Target, chloramphenicol phosphotransferase from Actinomycetes: MVTQVIVLNGGSSSGKSGIVRCLQAVLPDPWLAIGVDTLVDAMPAAMRASDAGITFAPDGGVSVGPAFGALQAAWMEGVAAMVRAGARVIVDDVFLGGGGSQQRWRGPLGGLGVLWVGVRCDREVAAGREVARGDRVPGMAAAQAELVHQGVAYDLEVDTTHTESLACARAIAAHLA

Starting design, a 63-residue minibinder: MTEEEDKIRYAELFVLYNAQLRELDRLGAAGDLDNYAVLSREAWRTFREIFGIQKRYEERAKQ

Backbone model:
């Protein structure tokens, strides 16, 4: 087996968390699930209130400053180190910089077997899921549905608009086989 | 459905849908993929009804 890391990129409420859970269940070996949400939750709360950290635009856009970027870079190196130590990792990320975000991963993951997976969901469906879950944020799902995919090169794309997470996970697993 | 009926139904569906999502997470973690697939279809039907109500709210807000 060549693939050591599965990177899932998709917008808020695109169904990535369900796919990650189902992947862990269908794949024959144990895979760690490591998400960018864990990184954000680990940061000091003050990072959310500063331009150096993470900022939210009224249209649901999210941007990150240099202090956030430095911690994120360290996090990416940590993920790569786990994989080099023998772990299999599913990364759950949101490429706010599109292809630029992908390039930031390519350095740390150099020489590793990486499967790049795009998780797409129709803008209105993703927005509806955001509201239905009670995770009301200012339009993040709608803003991210197309943005995060700009300039990203994938090995495989799945679409959760009409396909549930288990079916998507099975498609990803079949691609590895 | 009237606005009041939609509000009551939405509240019911919101509770149901979120319970379905929590159970899907448990079934997935347990590797119970047969029951996962069944519940996933039910959750999708629940979401479609929620989505329909959301669209009616949006139409009312235009007027």
């Amino acid at each position: 087996m060549v693939t050591q890391v599965i990177v899932l990129n998709g917008g808020s409420s695109s169904g990535k968390s369900g796919i990650v859970r189902c992947l862990q269940a269908v794949l024959p070996d144990p895979w760690l699930a490591i998400g960018v949400d864990t990184l954000v939750d680990a940061m000091p709360a003050a990072m959310r209130a500063s331009d150096a950290g993470i900022t939210f635009a009224p249209d649901g856009g999210v941007s990150v400053g240099p202090a956030f970027g430095a911690l994120q870079a360290a996090w990416m190196e940590g993920v790569a180190a786990m994989v080099r130590a023998g772990a299999r990792v599913i990364v759950d990320d949101v490429f706010l910089g599109g292809g630029g975000s992908q390039q930031r991963w390519r350095g740390p993951l150099g020489g590793l077997g990486v499967l790049w997976v795009g998780v797409r969901c129709d803008r209105e469906v993703a927005a509806g899921r955001e509201v239905a879950r009670g995770d009301r944020v200012p339009g993040m799902a709608a803003a991210q549905a197309e943005l995060v995919h700009q300039g990203v090169a994938y090995d495989l794309e799945v679409d959760t608009t009409h396909t549930e997470s288990l079916a998507c996970a099975r498609a990803i697993a079949a691609h590895l086989a | 459905m009237t606005e009041e009926e939609d509000k009551i139904r939405y509240a019911e569906l919101f509770v149901l849908y979120n319970a379905q999502l929590r159970e899907l997470d448990r079934l997935g973690a347990a590797g119970d993929l047969d029951n996962y697939a069944v519940l996933s279809r039910e959750a999708w039907r629940t979401f479609r009804e929620i989505f329909g109500i959301q669209k009616r709210y949006e139409e009312r807000a235009k007027q």

The site spans three neighbouring parts of the target: a helix running from Glu124 to Arg133, a loop from Thr160 to Glu164, and a helical patch around Arg21, Cys22, Ala25 and Leu166. The binder lays two helices against it, with the second supplying most of the contacts.

All structures and binding outcomes here are computed rather than measured. Each trial mutates the binder and compares it with the reference, the best design up to that point.

Q: Up, down or flat: where does predicted binding go after W44F?

A: Flat, so the starting design remains the reference. Trp44, on the binder's second helix, rests against Thr161 and His162 in the target loop. The smaller phenylalanine keeps only His162, which suggests that the extra reach of tryptophan adds little.

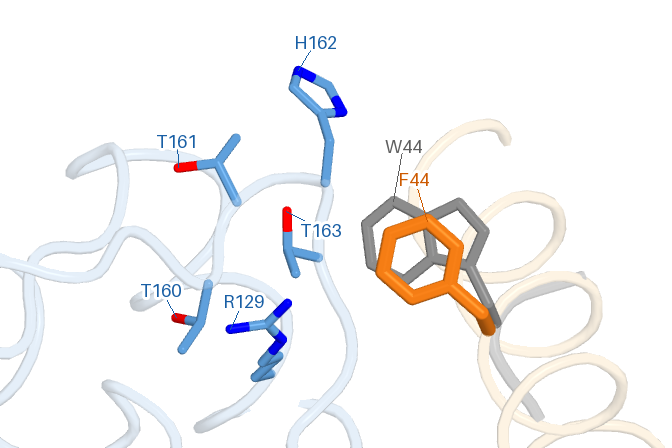
W44F near target Arg129 and Thr160 to Thr163, with the old side chain gray, the new one orange and target residues blue. Throughout, dashed lines are the polar contacts of just the one model drawn; only those that persist from model to model count as bonds in the text.

Q: Does the N18Q/F47T variant gain or lose affinity relative to the reference?

A: It is predicted to lose a great deal, and is dropped. In the reference, binder Asn18 on the first helix hydrogen-bonds to the backbone of target Ala132, while Phe47 on the second covers target Val125, Gly128 and Arg129. The variant cannot be placed reliably on the target. Glutamine may be too long for that bond, or threonine too small to replace the ring, but this trial cannot separate the two.

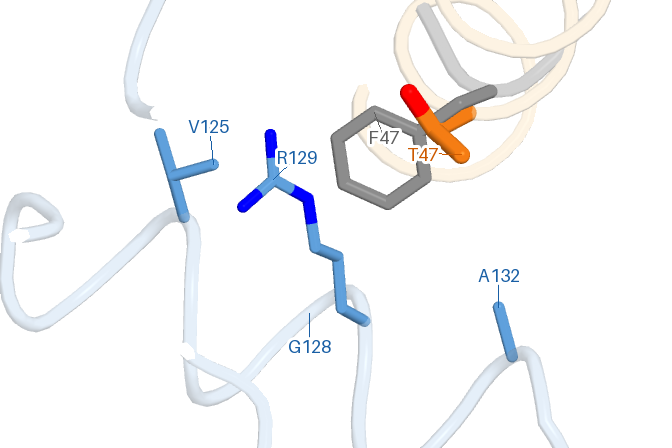
F47T, overlaid on the reference pose, beside target Val125, Gly128, Arg129 and Ala132.

Q: Which word fits the binding of N18L/F51N, stronger or weaker?

A: Weaker, by a large predicted margin, and the reference stands. No dependable binding arrangement emerges. Leucine's side chain cannot form the hydrogen bond to target Ala132, and a small, polar asparagine seems a poor substitute for binder Phe51, which lies across target Glu124, Val125 and Gly128. Either loss could be responsible.

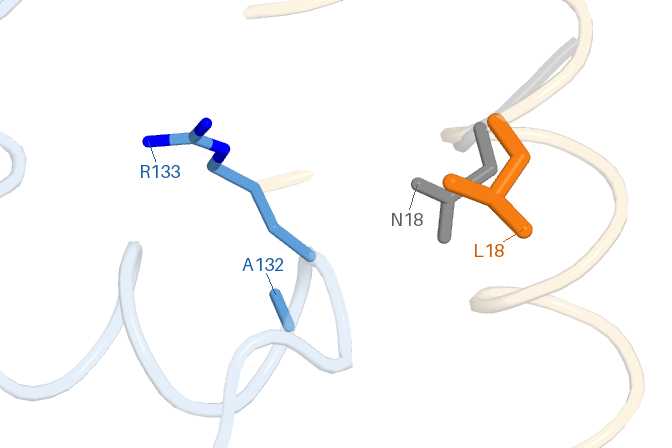
N18L, overlaid on the reference pose, beside target Ala132 and Arg133.

Q: Could G31E/L33F boost the binder's hold on the target?

A: No, it is expected to reduce binding sharply, so neither mutation is kept. Gly31, in the binder's loop, only grazes target Ala25, while binder Leu33 nestles against target Ala25 and Leu166. The variant's position is uncertain. Perhaps the loop needs glycine's flexibility, or the patch has no room for a phenyl ring.

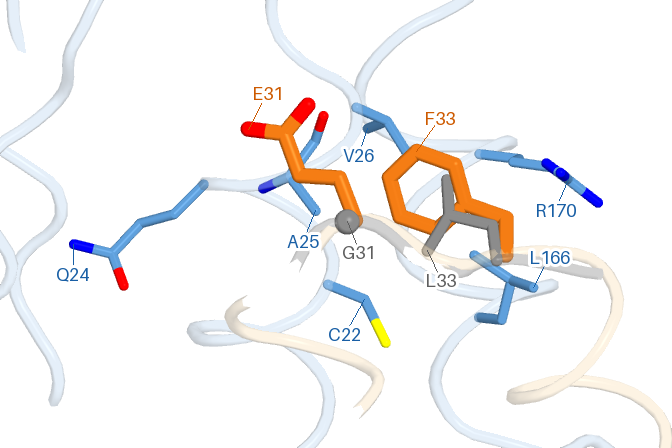
G31E/L33F, overlaid on the reference pose, near target Ala25, Val26, Leu166 and Arg170.

Q: If the binder carried W44D, would its binding get stronger?

A: No, modelled binding stays about the same, and the reference is unchanged. Aspartate gives up the packing against target Thr161 and His162 and merely brushes Arg129. That such a drastic swap is tolerated suggests that binder Trp44 contributes little despite its size.

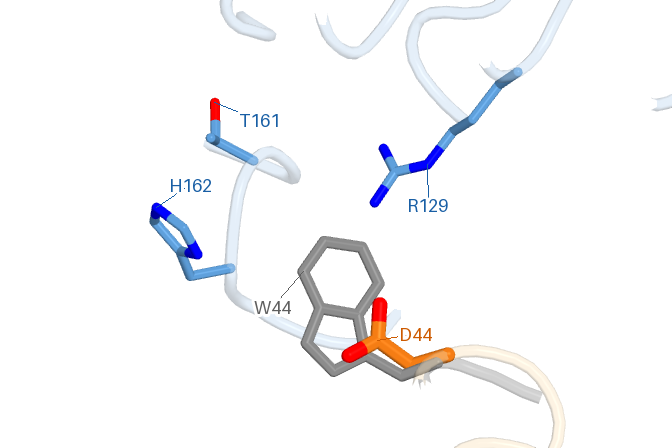
W44D with target Arg129, Thr161 and His162.

Q: Is predicted binding up, down or flat after S40E?

A: Up, and this variant becomes the reference. Ser40, on the binder's second helix, contacts target Glu164. Glutamate keeps that contact and reaches further, hydrogen-bonding to the side chain of target Ser165 and the backbone of Ser165 and Leu166. These residues begin a helix, where exposed backbone NH groups welcome a negative charge, which probably explains the gain.

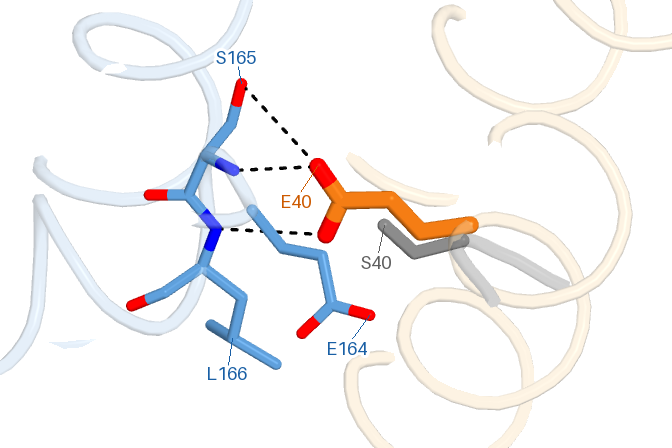
S40E with target Glu164, Ser165 and Leu166.

Q: Can you tell whether L33Q loses or gains affinity against the reference?

A: It loses heavily in the prediction, so leucine stays. In the reference, binder Leu33 sits among target Ala25, Val26 and Leu166, all nonpolar. With glutamine, similar in size but polar, no convincing complex forms. This single mutation points to Leu33 as a hydrophobic anchor.

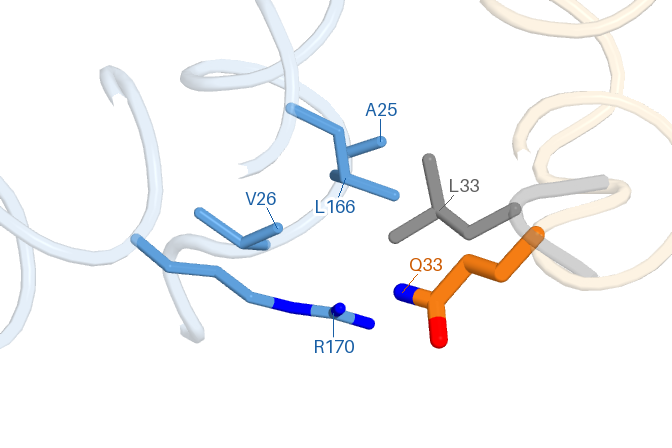
L33Q, overlaid on the reference pose, near target Ala25, Val26, Leu166 and Arg170.

Q: Stronger or weaker: which describes binding with R48Y?

A: Neither; it is computed to be about equal, and the mutation is not adopted. Arg48, on the binder's second helix, has no lasting contact with the target. Tyrosine adds a hydrogen bond to the backbone of target Thr161, but that bond may do little more than replace one to water.

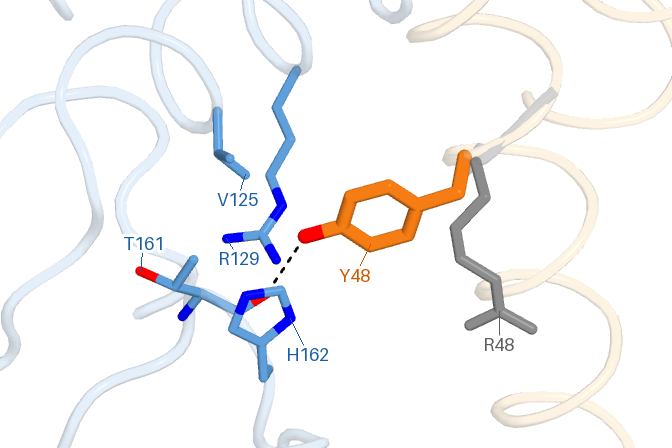
R48Y with target Val125, Arg129, Thr161 and His162.

Q: Could G28V/W44M raise the binder's affinity?

A: Yes, predicted binding improves, and both mutations join S40E in the reference. On the binder's first helix, Gly28 only skims target Arg21 and Ala25, whereas valine presses against target Arg21 and Cys22. Flexible Met44 keeps target His162 and Glu164 and exchanges Thr161 for Thr163.

Elsewhere, binder Asp25 loses its salt bridge to target Arg21, and binder Phe14 and Leu33 lose touch with target Arg133 and Val26, respectively. The new packing apparently outweighs these losses, though neither mutation can be credited alone.

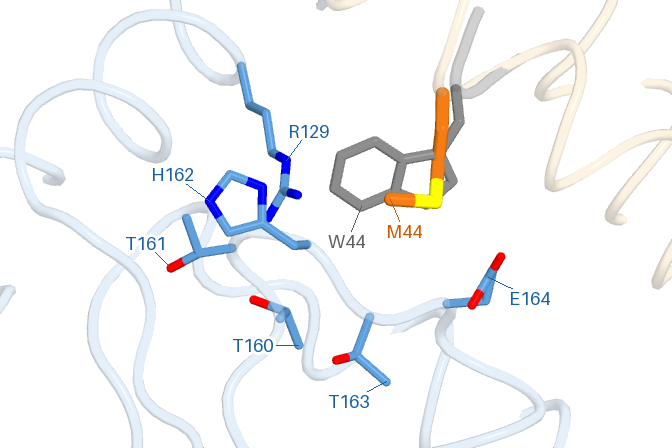
W44M with target Arg129 and Thr160 to Glu164.

Q: Would a binder carrying R41M/I50T bind more tightly?

A: No, it is predicted to weaken instead, and the pair is set aside. Both positions lie on the binder's second helix. Methionine cannot keep Arg41's salt bridge to target Glu164, and threonine hardly reaches target Ala132, where Ile50 rests. Binder Gln54 gains a contact with target Val131, seemingly too little to offset one or both losses.

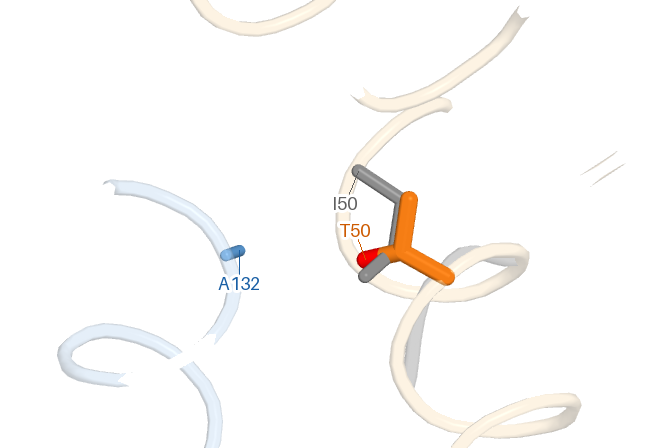
I50T with target Ala132.

Q: Up, down or flat: what does R48Y do to predicted binding in the current reference?

A: Up, and Tyr48 is carried forward. Where arginine has no stable partner, tyrosine again bonds to the backbone of target Thr161, but now its ring also lies against target Val125 and His162. Replacing bulky Trp44, one turn away on the binder's helix, may have made room for it, although G28V also distinguishes this background from the earlier one. A mutation's value can depend on its neighbours.

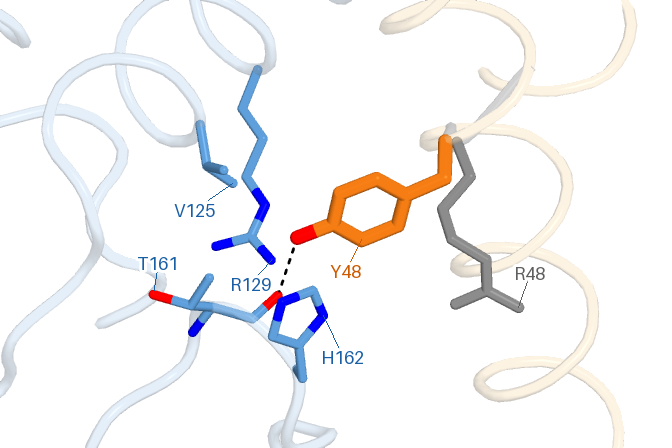
R48Y beside target Val125, Arg129, Thr161 and His162.

Q: Relative to the reference, does Q54L gain or lose affinity?

A: Neither gain nor loss is predicted, so glutamine stays. Gln54, late in the binder's second helix, touches target Gly128 and hydrogen-bonds to its backbone. Leucine trades that bond for contact with target Val131, while binder Phe51 slips off Gly128. The changes plausibly cancel.

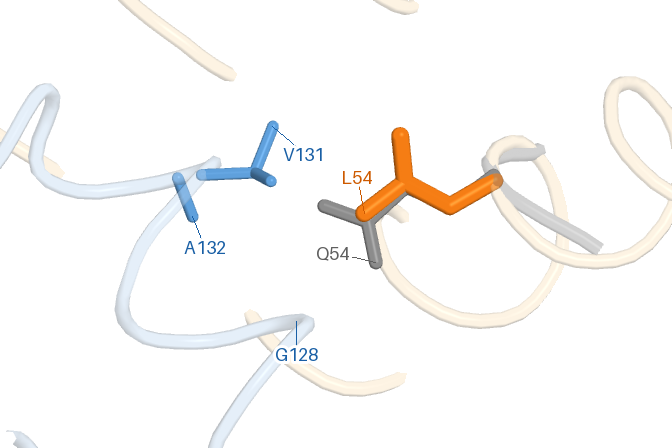
Q54L with target Gly128, Val131 and Ala132.

Q: Which word would you pick for the binding of K55A, stronger or weaker?

A: Neither; modelled binding is about equal, and the reference holds. Alanine removes the salt bridge between binder Lys55 and target Glu124 and puts nothing in its place. Charge pairs at the edge of an interface often add little because water competes for them, which may be the case here.

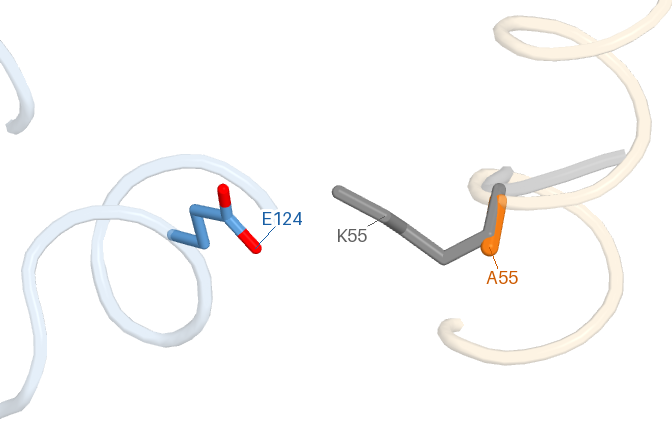
K55A with target Glu124.

Q: Might F47I/I50E boost binding to the target?

A: No, computed binding falls steeply, and the variant is discarded. Binder Phe47 spreads over target Val125, Gly128, Arg129 and Ala132. Isoleucine loses Val125 and only grazes the rest, and Glu50 scarcely meets Ala132. Further along, binder Gln54 and Lys55 let go of target Gly128 and Glu124, as though this whole end of the helix has loosened.

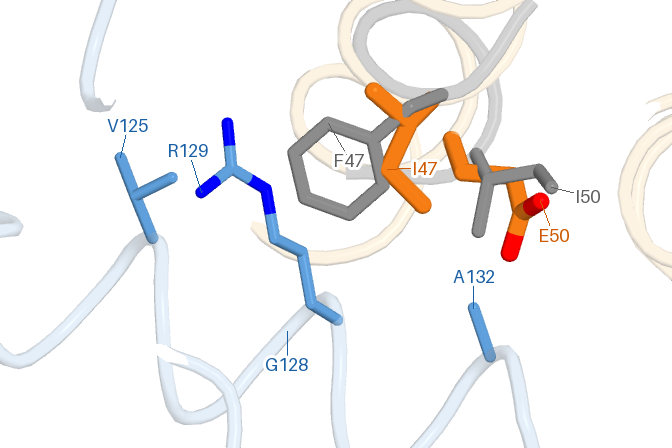
F47I/I50E with target Val125, Gly128, Arg129 and Ala132.

Q: If the binder carried Y36M, would it bind more strongly?

A: No, it is expected to bind more weakly, so tyrosine is retained. Tyr36, on the binder's second helix, bridges target Cys22 and Leu166, whereas methionine reaches only the cysteine. Binder Glu40 also loses its bond to the side chain of target Ser165, so the ring may both fill space and steady its neighbour.

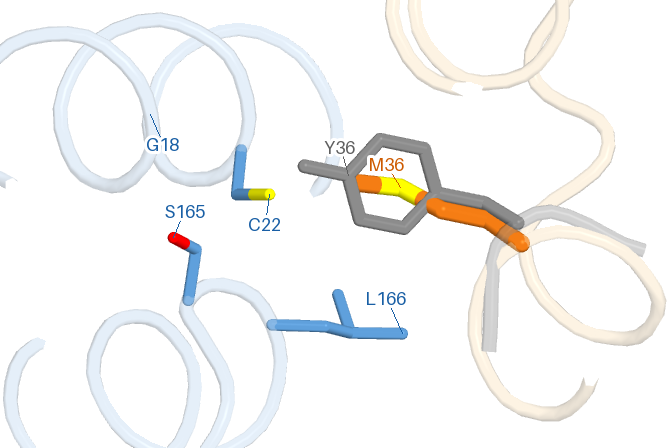
Y36M with target Gly18, Cys22, Ser165 and Leu166.

Q: After I50E alone, is predicted binding up, down or flat?

A: Flat, leaving the reference as it is. Glutamate still leans on target Ala132, presumably through the nonpolar part of its side chain. This suggests that the steep fall with F47I/I50E comes from losing binder Phe47, either alone or in combination with I50E. Target Gly128 has no side chain, leaving a flat spot that a ring probably covers better than a branched residue can.

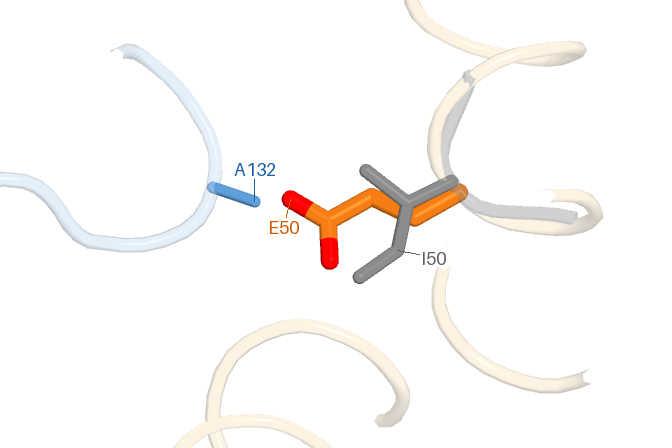
I50E with target Ala132.

The best design overall carries G28V/S40E/W44M/R48Y. It is predicted to bind far better than the start, and its interface is modelled with confidence.

Final design: MTEEEDKIRYAELFVLYNAQLRELDRLVAAGDLDNYAVLEREAMRTFYEIFGIQKRYEERAKQ

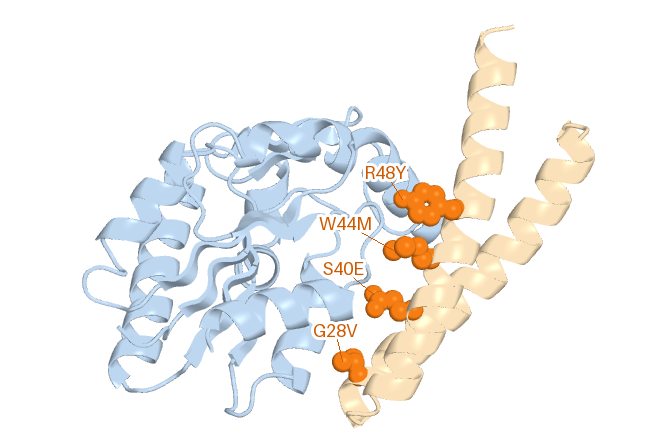
The final complex, with the target pale blue, the binder pale orange and the side chains of G28V/S40E/W44M/R48Y as orange spheres.

The predictions favor a binder with nonpolar anchors on both helical parts of the site. It needs leucine at 33 against target Ala25 and Leu166, tyrosine at 36 across target Cys22 and Leu166, and most likely an aromatic ring at 47 over target Gly128. Between these anchors, the predictions favor hydrogen bonds to the target backbone supported by packing: from Glu40 to Ser165 and Leu166, and from Tyr48 to Thr161. Binder Val28 and Met44 help as a pair, and Tyr48 helps only in the design that has them.

Binder Asn18, Gly31, Arg41 and Phe51 are prudent to keep, although the evidence for each comes from paired mutations. There is more freedom at binder positions 44, 54 and 55, and position 50 accepts glutamate. The changes to avoid are a polar residue at 33, methionine in place of the ring at 36, and small or branched replacements for the binder's phenylalanines at 47 and 51.